# Mutations in a minibinder against a bacterial DUF559 domain-containing protein

Target, a bacterial DUF559 domain-containing protein or one domain of it: MRRLVRPSREEQLSQLRSQTPAGSFQRRLLDVLGEGGYRLPDAAGKLIEAPACAVDFFYAPNVCVFCEGPAQDQQMEAARDRELHMALVQRGYRVLVIRCDQDIRSQLAQYPEVFGLPEGR

Starting minibinder, 93 residues: ESLIEEIVRIARRRFPNLDPDDVFHLVVYPLDPRVPYRPEQAPTYPVDLRGRLVPPPPEPEFPDTDLLVRVYPGKRGSKYPDPNYVEVVIPRQ

Predicted starting complex, target first:
């Protein structure tokens, strides 16, 4: 049964965390979002059907967030990823990439319309 | 047998050549004329071939309707599922 009342922030964070692998960058990014008071994703691991892809975090109505690292910089993977991202953009999605080898908060700060502003001390 | 296990069992017959550690991505739609068919709002569940969530979260809640489930096979951890899905219809329980 679907509830009409939206989950609390704590419930939403718990649900999202359960959908990220332990020790992953996705988990670390989610923990920064939660602890820093940013807007939480609406889903983790969401499948977009056209083009078919699994998105690390999704912000409704159309923002796809991918977590990437140096492995994705390999020439073949980078080309495949660029084609995927272009196809998503052509379908009306917005694509954001957050890199594990860069400071997370600095990257989040570039998109306050998506992630919000961090909670002050 | 859970509902996810039933869906996986049915879908496995349609994909005979999977590796044991492959996963299914389930995209679940209520078949209810009062609920809009909005793909961006359909919940998605990655599951292993035994029907266990990957990673294991709390059990999902499903609407009390017939369900249309699209099943996309994929490699564990890959963002690139097989786009050739199958559909599994689960009658209201």
């Amino acid at each position: 049964m679907r509830r009409l009342v939206r989950p609390s922030r704590e419930e939403q964070l718990s649900q999202l965390r359960s959908q990220t692998p332990a020790g992953s960058f996705q988990r670390r990014l989610l923990d920064v979002l939660g602890e820093g008071g940013y807007r939480l994703p609406d889903a983790a691991g969401k499948l977009i059907e056209a083009p078919a892809c699994a998105v690390d975090f999704f912000y409704a109505p159309n923002v796809c967030v991918f977590c990437e690292g140096p492995a994705q910089d390999q020439q073949m993977e980078a080309a495949r990823d660029r084609e995927l991202h272009m196809a998503l953009v052509q379908r009306g999605y917005r694509v954001l990439v957050i890199r594990c080898d860069q400071d997370i908060r600095s990257q989040l700060a570039q998109y306050p319309e998506v992630f919000g502003l961090p909670e002050g001390r | 047998e859970s509902l996810i296990e039933e869906i996986v069992r049915i879908a496995r017959r349609r994909f005979p050549n999977l590796d044991p550690d492959d996963v299914f991505h389930l995209v679940v739609y209520p078949l209810d004329p009062r609920v809009p068919y909005r793909p961006e709002q359909a919940p998605t569940y990655p599951v292993d071939l035994r029907g266990r969530l990957v990673p294991p979260p709390p059990e999902p809640e499903f609407p009390d309707t017939d369900l249309l489930v699209r099943v996309y096979p994929g490699k564990r951890g890959s963002k690139y599922p097989d786009p050739n899905y199958v559909e599994v219809v689960i009658p209201r329980q």

The site on the target comprised strand residues G45, K46, L47, C53, A54, F58, F66 and E68, helical S18, Q19, R80, D81 and L84, and loop residues T20, P21, E49, A52, A60 and P61. The binder met it with three strands and several loops.

All structures and binding changes described here were computed, not observed. Each variant was compared with the template, the best design up to that point.

## R70Q

With R70Q, predicted binding came out far weaker than for the starting design. In the binder's third strand, R70 had formed a salt bridge with target E49. Glutamine is shorter and uncharged, and the variant had no reliable docked structure, suggesting that the charge pair mattered.

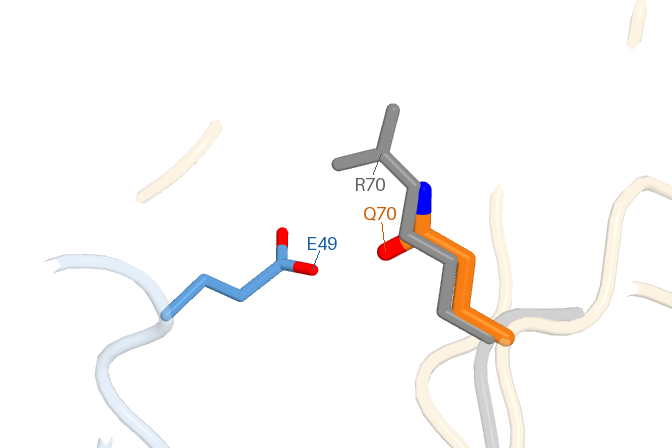
R70Q overlaid on the earlier pose near target E49, with the old side chain gray, the new one orange and target residues blue. Only one of the repeated predictions is pictured each time, with dashes for its possible hydrogen bonds; only those that persist from model to model count as bonds in the text.

## P57G

The predicted effect of P57G was strongly stabilizing for binding. This loop proline had only grazed target S18. Glycine made no lasting contact, and binder V27 stopped touching target E49. These contacts did not explain the gain, although a more flexible loop may have helped. The variant became the template.

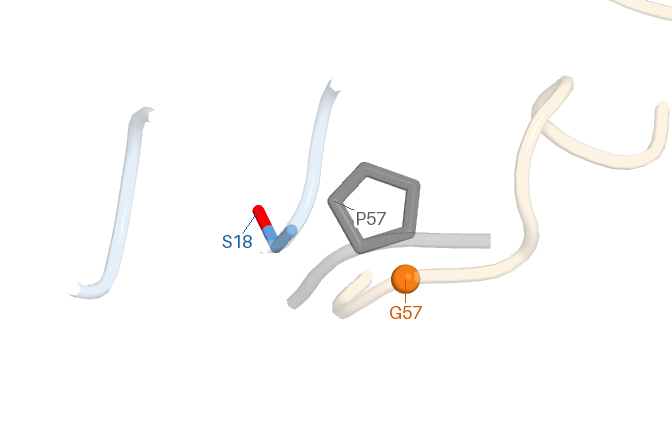
P57G beside target S18.

## T44Y

Should T44Y be adopted, the model indicated, the target would be held more tightly. In the second strand, threonine had rested against target K46 and L47 and hydrogen-bonded to the L47 backbone. Tyrosine gave up that bond but also reached target G45, while binder K79 gained contact with target A54. The broader coverage plausibly outweighed the lost bond, and the mutation was carried forward.

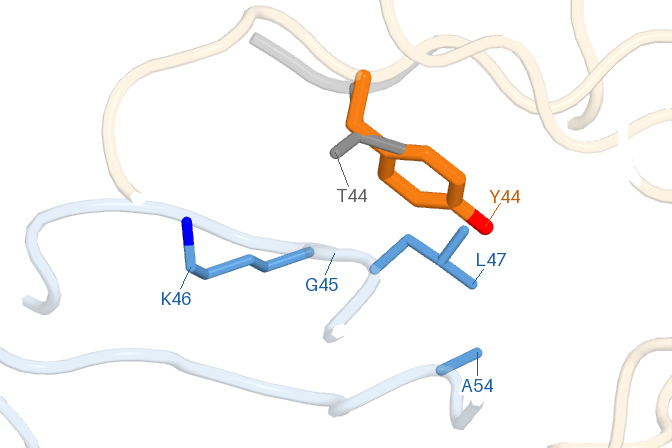
T44Y with target G45, K46, L47 and A54.

## E40D

E40D was expected to leave affinity about intact. Both acidic residues hydrogen-bonded to target K46 through the backbone of this binder loop, an interaction that should depend little on side-chain length. The template kept E40.

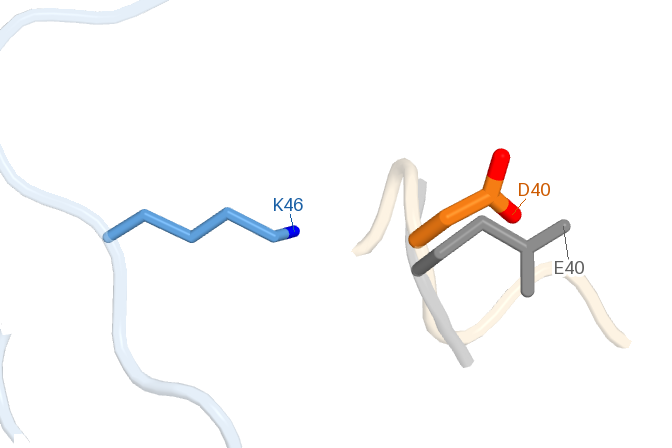
E40D beside target K46.

## R70L

With R70L, computed binding was far weaker than for the template. Leucine could not replace the salt bridge to target E49, and no dependable pose emerged. Polar and hydrophobic replacements had now fared alike, pointing to a need for the positive charge.

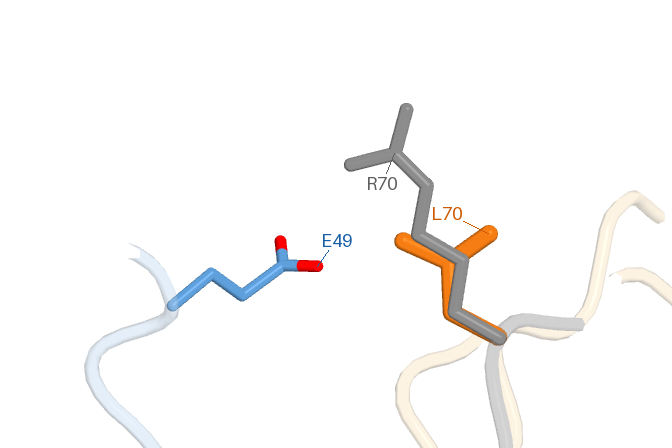
R70L overlaid on the earlier pose near target E49.

## H25N

H25N was predicted to be destabilizing for binding. Histidine in the first strand lay against target L47, as did the asparagine replacing it. The flat ring may have covered the leucine better than a small amide could. H25 was retained.

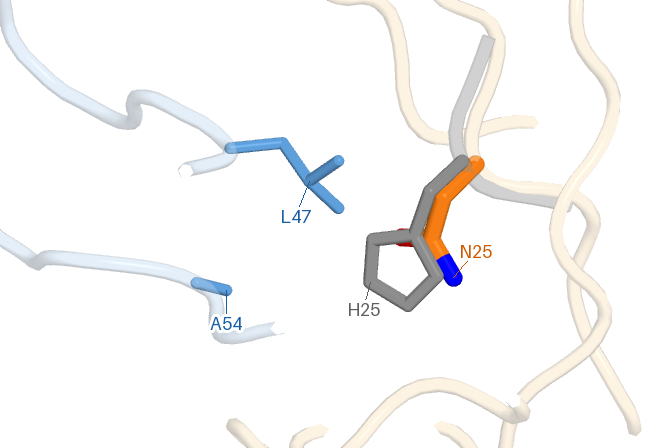
H25N with target L47 and A54.

## Y44D

Were Y44D adopted, the modelled hold on the target would be much weaker. Aspartate still touched target K46 and L47, and exchanged tyrosine's packing on G45 for a hydrogen bond between backbones. That bond apparently could not offset placing a charge beside the hydrophobic L47.

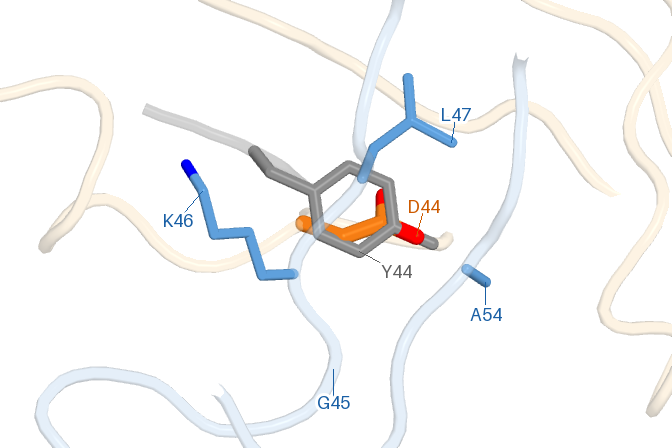
Y44D with target G45, K46, L47 and A54.

## P55K/E61K/Y72K/P83Y

P55K/E61K/Y72K/P83Y was expected to lower affinity sharply, and the complex could not be placed with confidence. In the binder's loops, P55 had lain against target Q19, T20 and P21, P83 had brushed target A52, and E61 had no persistent partner. Third-strand Y72 had covered target L47 and E49 and hydrogen-bonded to the latter. Losing that ring was one possible cause, but the effects could not be separated.

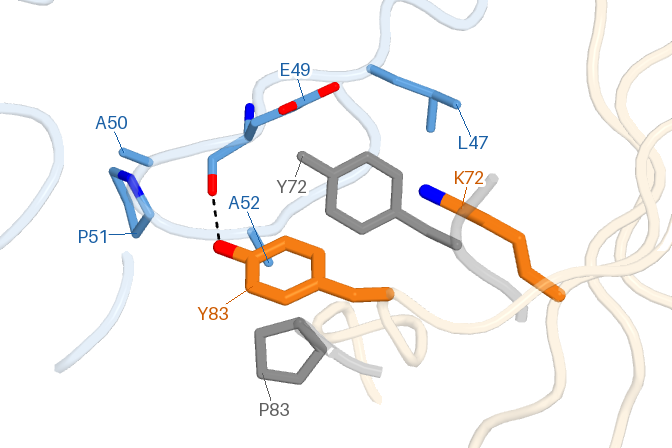
P83Y and Y72K with target L47, E49, A50, P51 and A52.

## Y37F/Y44P/R70Y/K79E

With Y37F/Y44P/R70Y/K79E, binding came out far weaker in the prediction, which gave no trustworthy pose. Binder Y37 had made no regular contact, but the other mutations removed the ring at 44 and two positive charges. Loop residue K79 had formed salt bridges with target E68 and D81, which would probably repel glutamate. No single mutation could be blamed.

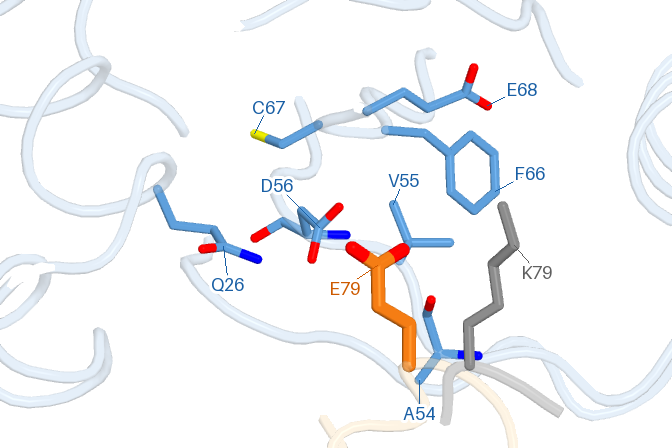
K79E overlaid on the earlier pose, with target residues including A54, F66 and E68.

## E40T/P55A/E61R/Y80W

The computed verdict on E40T/P55A/E61R/Y80W was strongly destabilizing, with the docking left uncertain. Binder Y80, in a loop, had packed against target R80 and L84 and hydrogen-bonded to D81 and to the backbones of R80 and D81. Tryptophan is bulkier and lacks the hydroxyl, so it may have fitted poorly. However, the proline facing target Q19 to P21 and two loop glutamates changed at the same time.

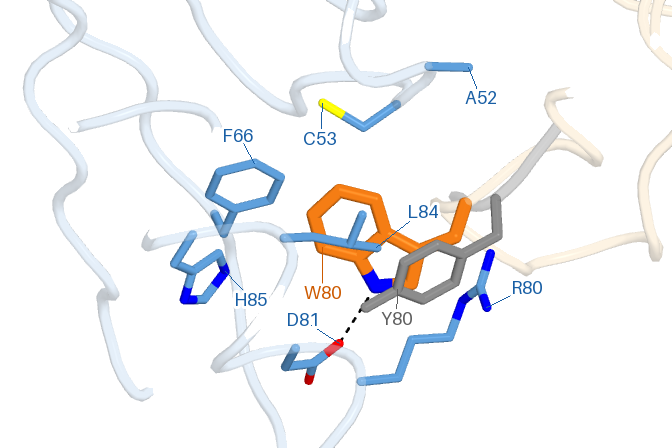
Y80W with target residues including F66, R80, D81 and L84.

## Y44L

Should Y44L be adopted, the target would be held far more weakly, according to the model. The tyrosine's contacts with target G45, K46 and L47 gave way to no convincing arrangement. Hydrophobicity alone seemed insufficient at this position.

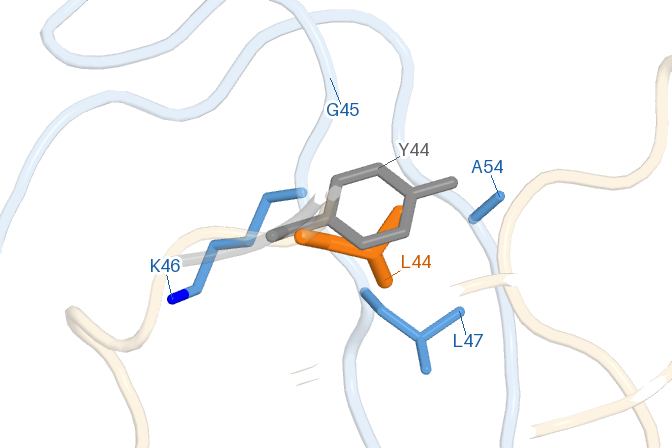
Y44L overlaid on the earlier pose near target G45, K46, L47 and A54.

## P58I/E61D/R70I/Y72R

P58I/E61D/R70I/Y72R was expected to reduce affinity greatly, and its binding mode was unresolved. Binder P58 and E61 had made no stable contacts, whereas R70 and Y72 had both engaged target E49. An arginine at 72 did not rescue the loss of the one at 70 in this combination, perhaps because it also displaced the ring covering target L47.

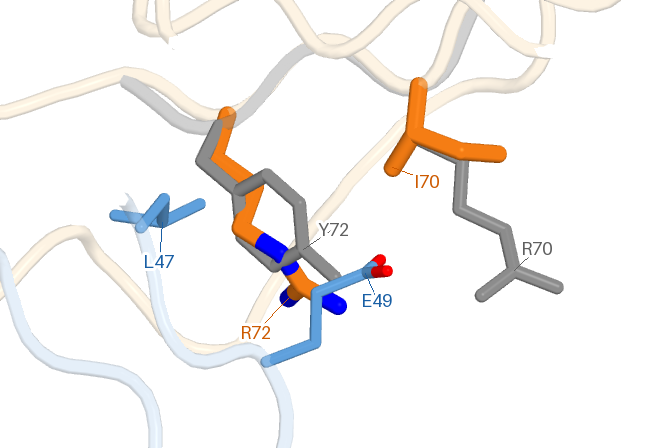
Y72R and R70I overlaid on the earlier pose near target L47 and E49.

## Y44F

With Y44F, predicted binding fell far below that of the template. Phenylalanine shifted away from target L47 to lie along A43, A44, G45 and K46. Binder K79 traded target A54 for L84, and binder P55 lost target P21. Since only a hydroxyl had been removed, that group may have helped orient the ring, although no hydrogen bond from Y44 to the target had been identified.

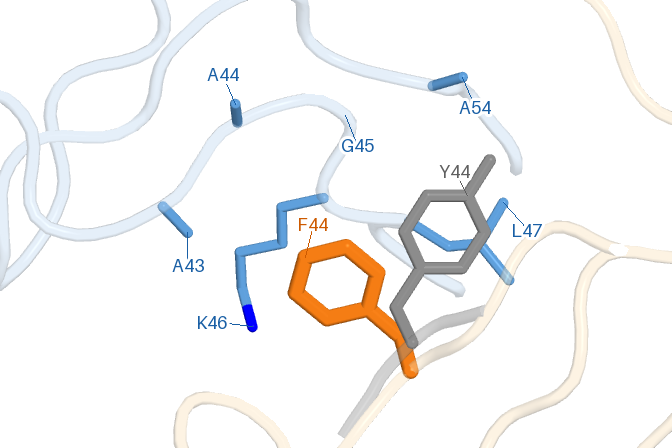
Y44F with target A43, A44, G45, K46, L47 and A54.

## H25D

H25D was predicted to destabilize binding severely, leaving no well-defined complex. It replaced the ring against target L47 with a short carboxylate. The larger penalty than for asparagine, which is similar in size, suggested that charge was poorly tolerated there.

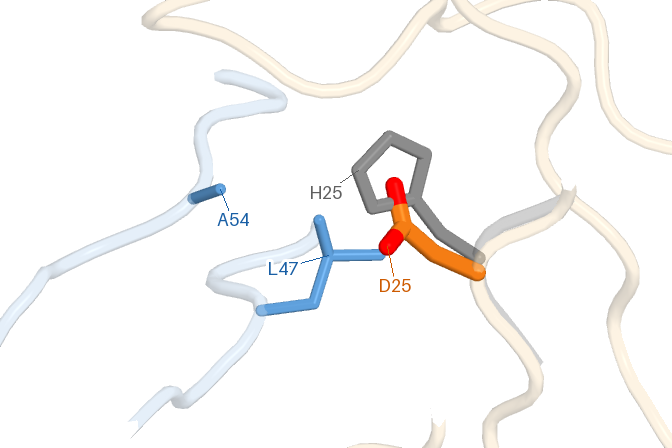
H25D overlaid on the earlier pose near target L47 and A54.

## E40D/Y44T/Y72F/P81A

Were E40D/Y44T/Y72F/P81A adopted, the predicted hold on the target would be tighter. Binder D40 now lay against target F58 and P61, and the backbone bonding to target K46 passed to binder P39 and A42. Threonine at 44 restored the hydrogen bond to the target L47 backbone. F72 lost tyrosine's bond to target E49 but still packed on L47 and E49, and added A52.

Binder P81 had touched target L47, A52 and C53. Alanine kept only A52 but formed a backbone-to-backbone hydrogen bond with it, plausibly because it has the amide hydrogen that proline lacks. Binder K79 also exchanged packing on target A54 for L84. The gain could be credited only to the set, and all four mutations entered the template.

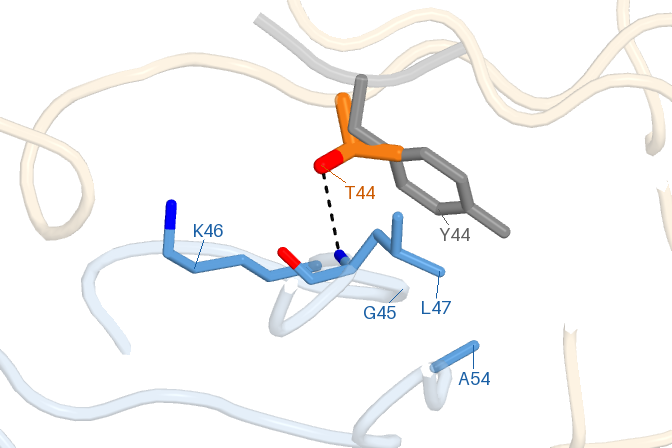
Y44T with target G45, K46, L47 and A54.

## H25K

H25K was expected to lower affinity substantially. Lysine kept the contact with target L47 and reached A54, but binder P55 lost target T20 and binder P83 lost target A52. As with aspartate, a charge at this hydrophobic spot was probably unfavorable.

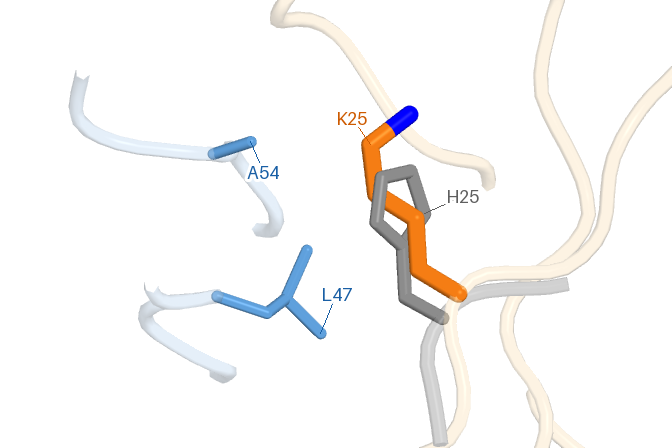
H25K with target L47 and A54.

## Y29H/R70A/Y80Q/P83Y

With Y29H/R70A/Y80Q/P83Y, modelled binding came out far weaker, without a credible pose. First-strand Y29 had packed on and hydrogen-bonded to target E49, so two partners of that glutamate changed together. The binder also lost the Y80 ring against target R80 and L84, and the proline against A52. The earlier results suggested that losing R70 might alone have sufficed.

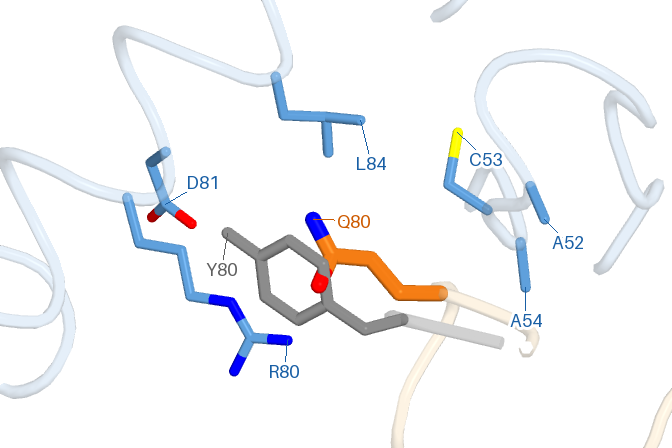
Y80Q overlaid on the earlier pose, with target residues including R80, D81 and L84.

## P83S

The predicted verdict on P83S was strongly destabilizing for binding, and the variant could not be docked reliably. This loop proline had packed only against target A52. So small a contact hardly explained the loss; the rigid ring may also have shaped the loop carrying binder K79 and Y80.

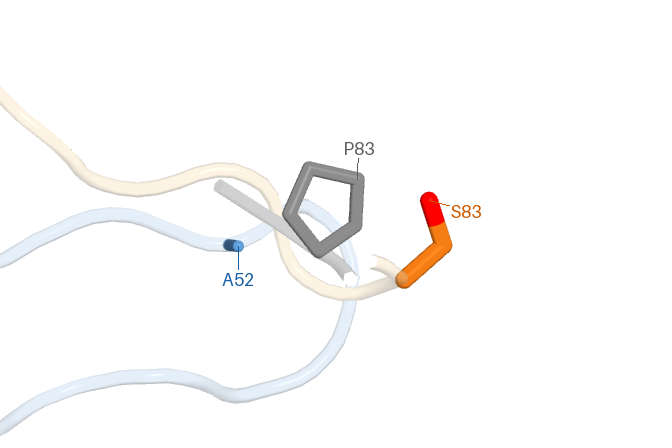
P83S overlaid on the earlier pose near target A52.

## The final design

The best design came from the E40D/Y44T/Y72F/P81A variant: ESLIEEIVRIARRRFPNLDPDDVFHLVVYPLDPRVPYRPDQAPTYPVDLRGRLVPPGPEPEFPDTDLLVRVFPGKRGSKYADPNYVEVVIPRQ

It differed from the start by E40D/P57G/Y72F/P81A, position 44 having returned to threonine. Its interface was modelled with confidence, and its predicted binding was far stronger than that of the starting design.

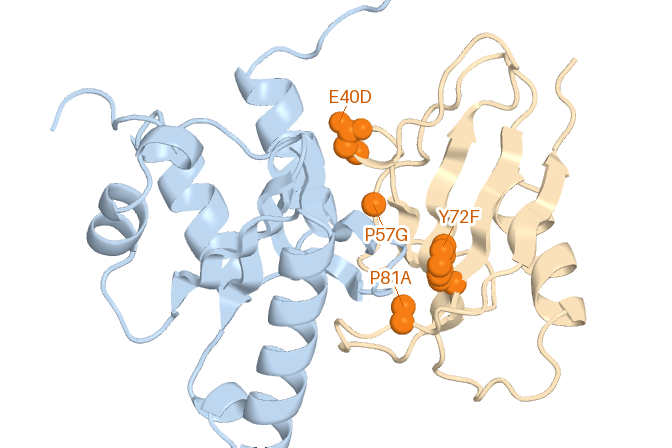
The final complex, with the target pale blue, the binder pale orange and side chains differing from the start as orange spheres.

## What the target asks of a binder

The predictions favored an interface built around target L47 and E49. On the binder, this meant arginine at 70 to pair with E49, supported by Y29, and uncharged rings over L47: histidine at 25 and an aromatic residue at 72. Position 44 favored the hydroxyl-bearing threonine or tyrosine.

Binder K79 and Y80 engaged a second patch, formed by target F66, E68, R80, D81 and L84, although neither was mutated alone. The loops favored glycine at 57 and proline at 83, while D40, F72 and A81 were supported as a group together with T44.

The predictions argued against removing the charge at 70, putting asparagine or a charged residue at 25, placing aspartate, leucine or phenylalanine at 44, or replacing P83 with serine.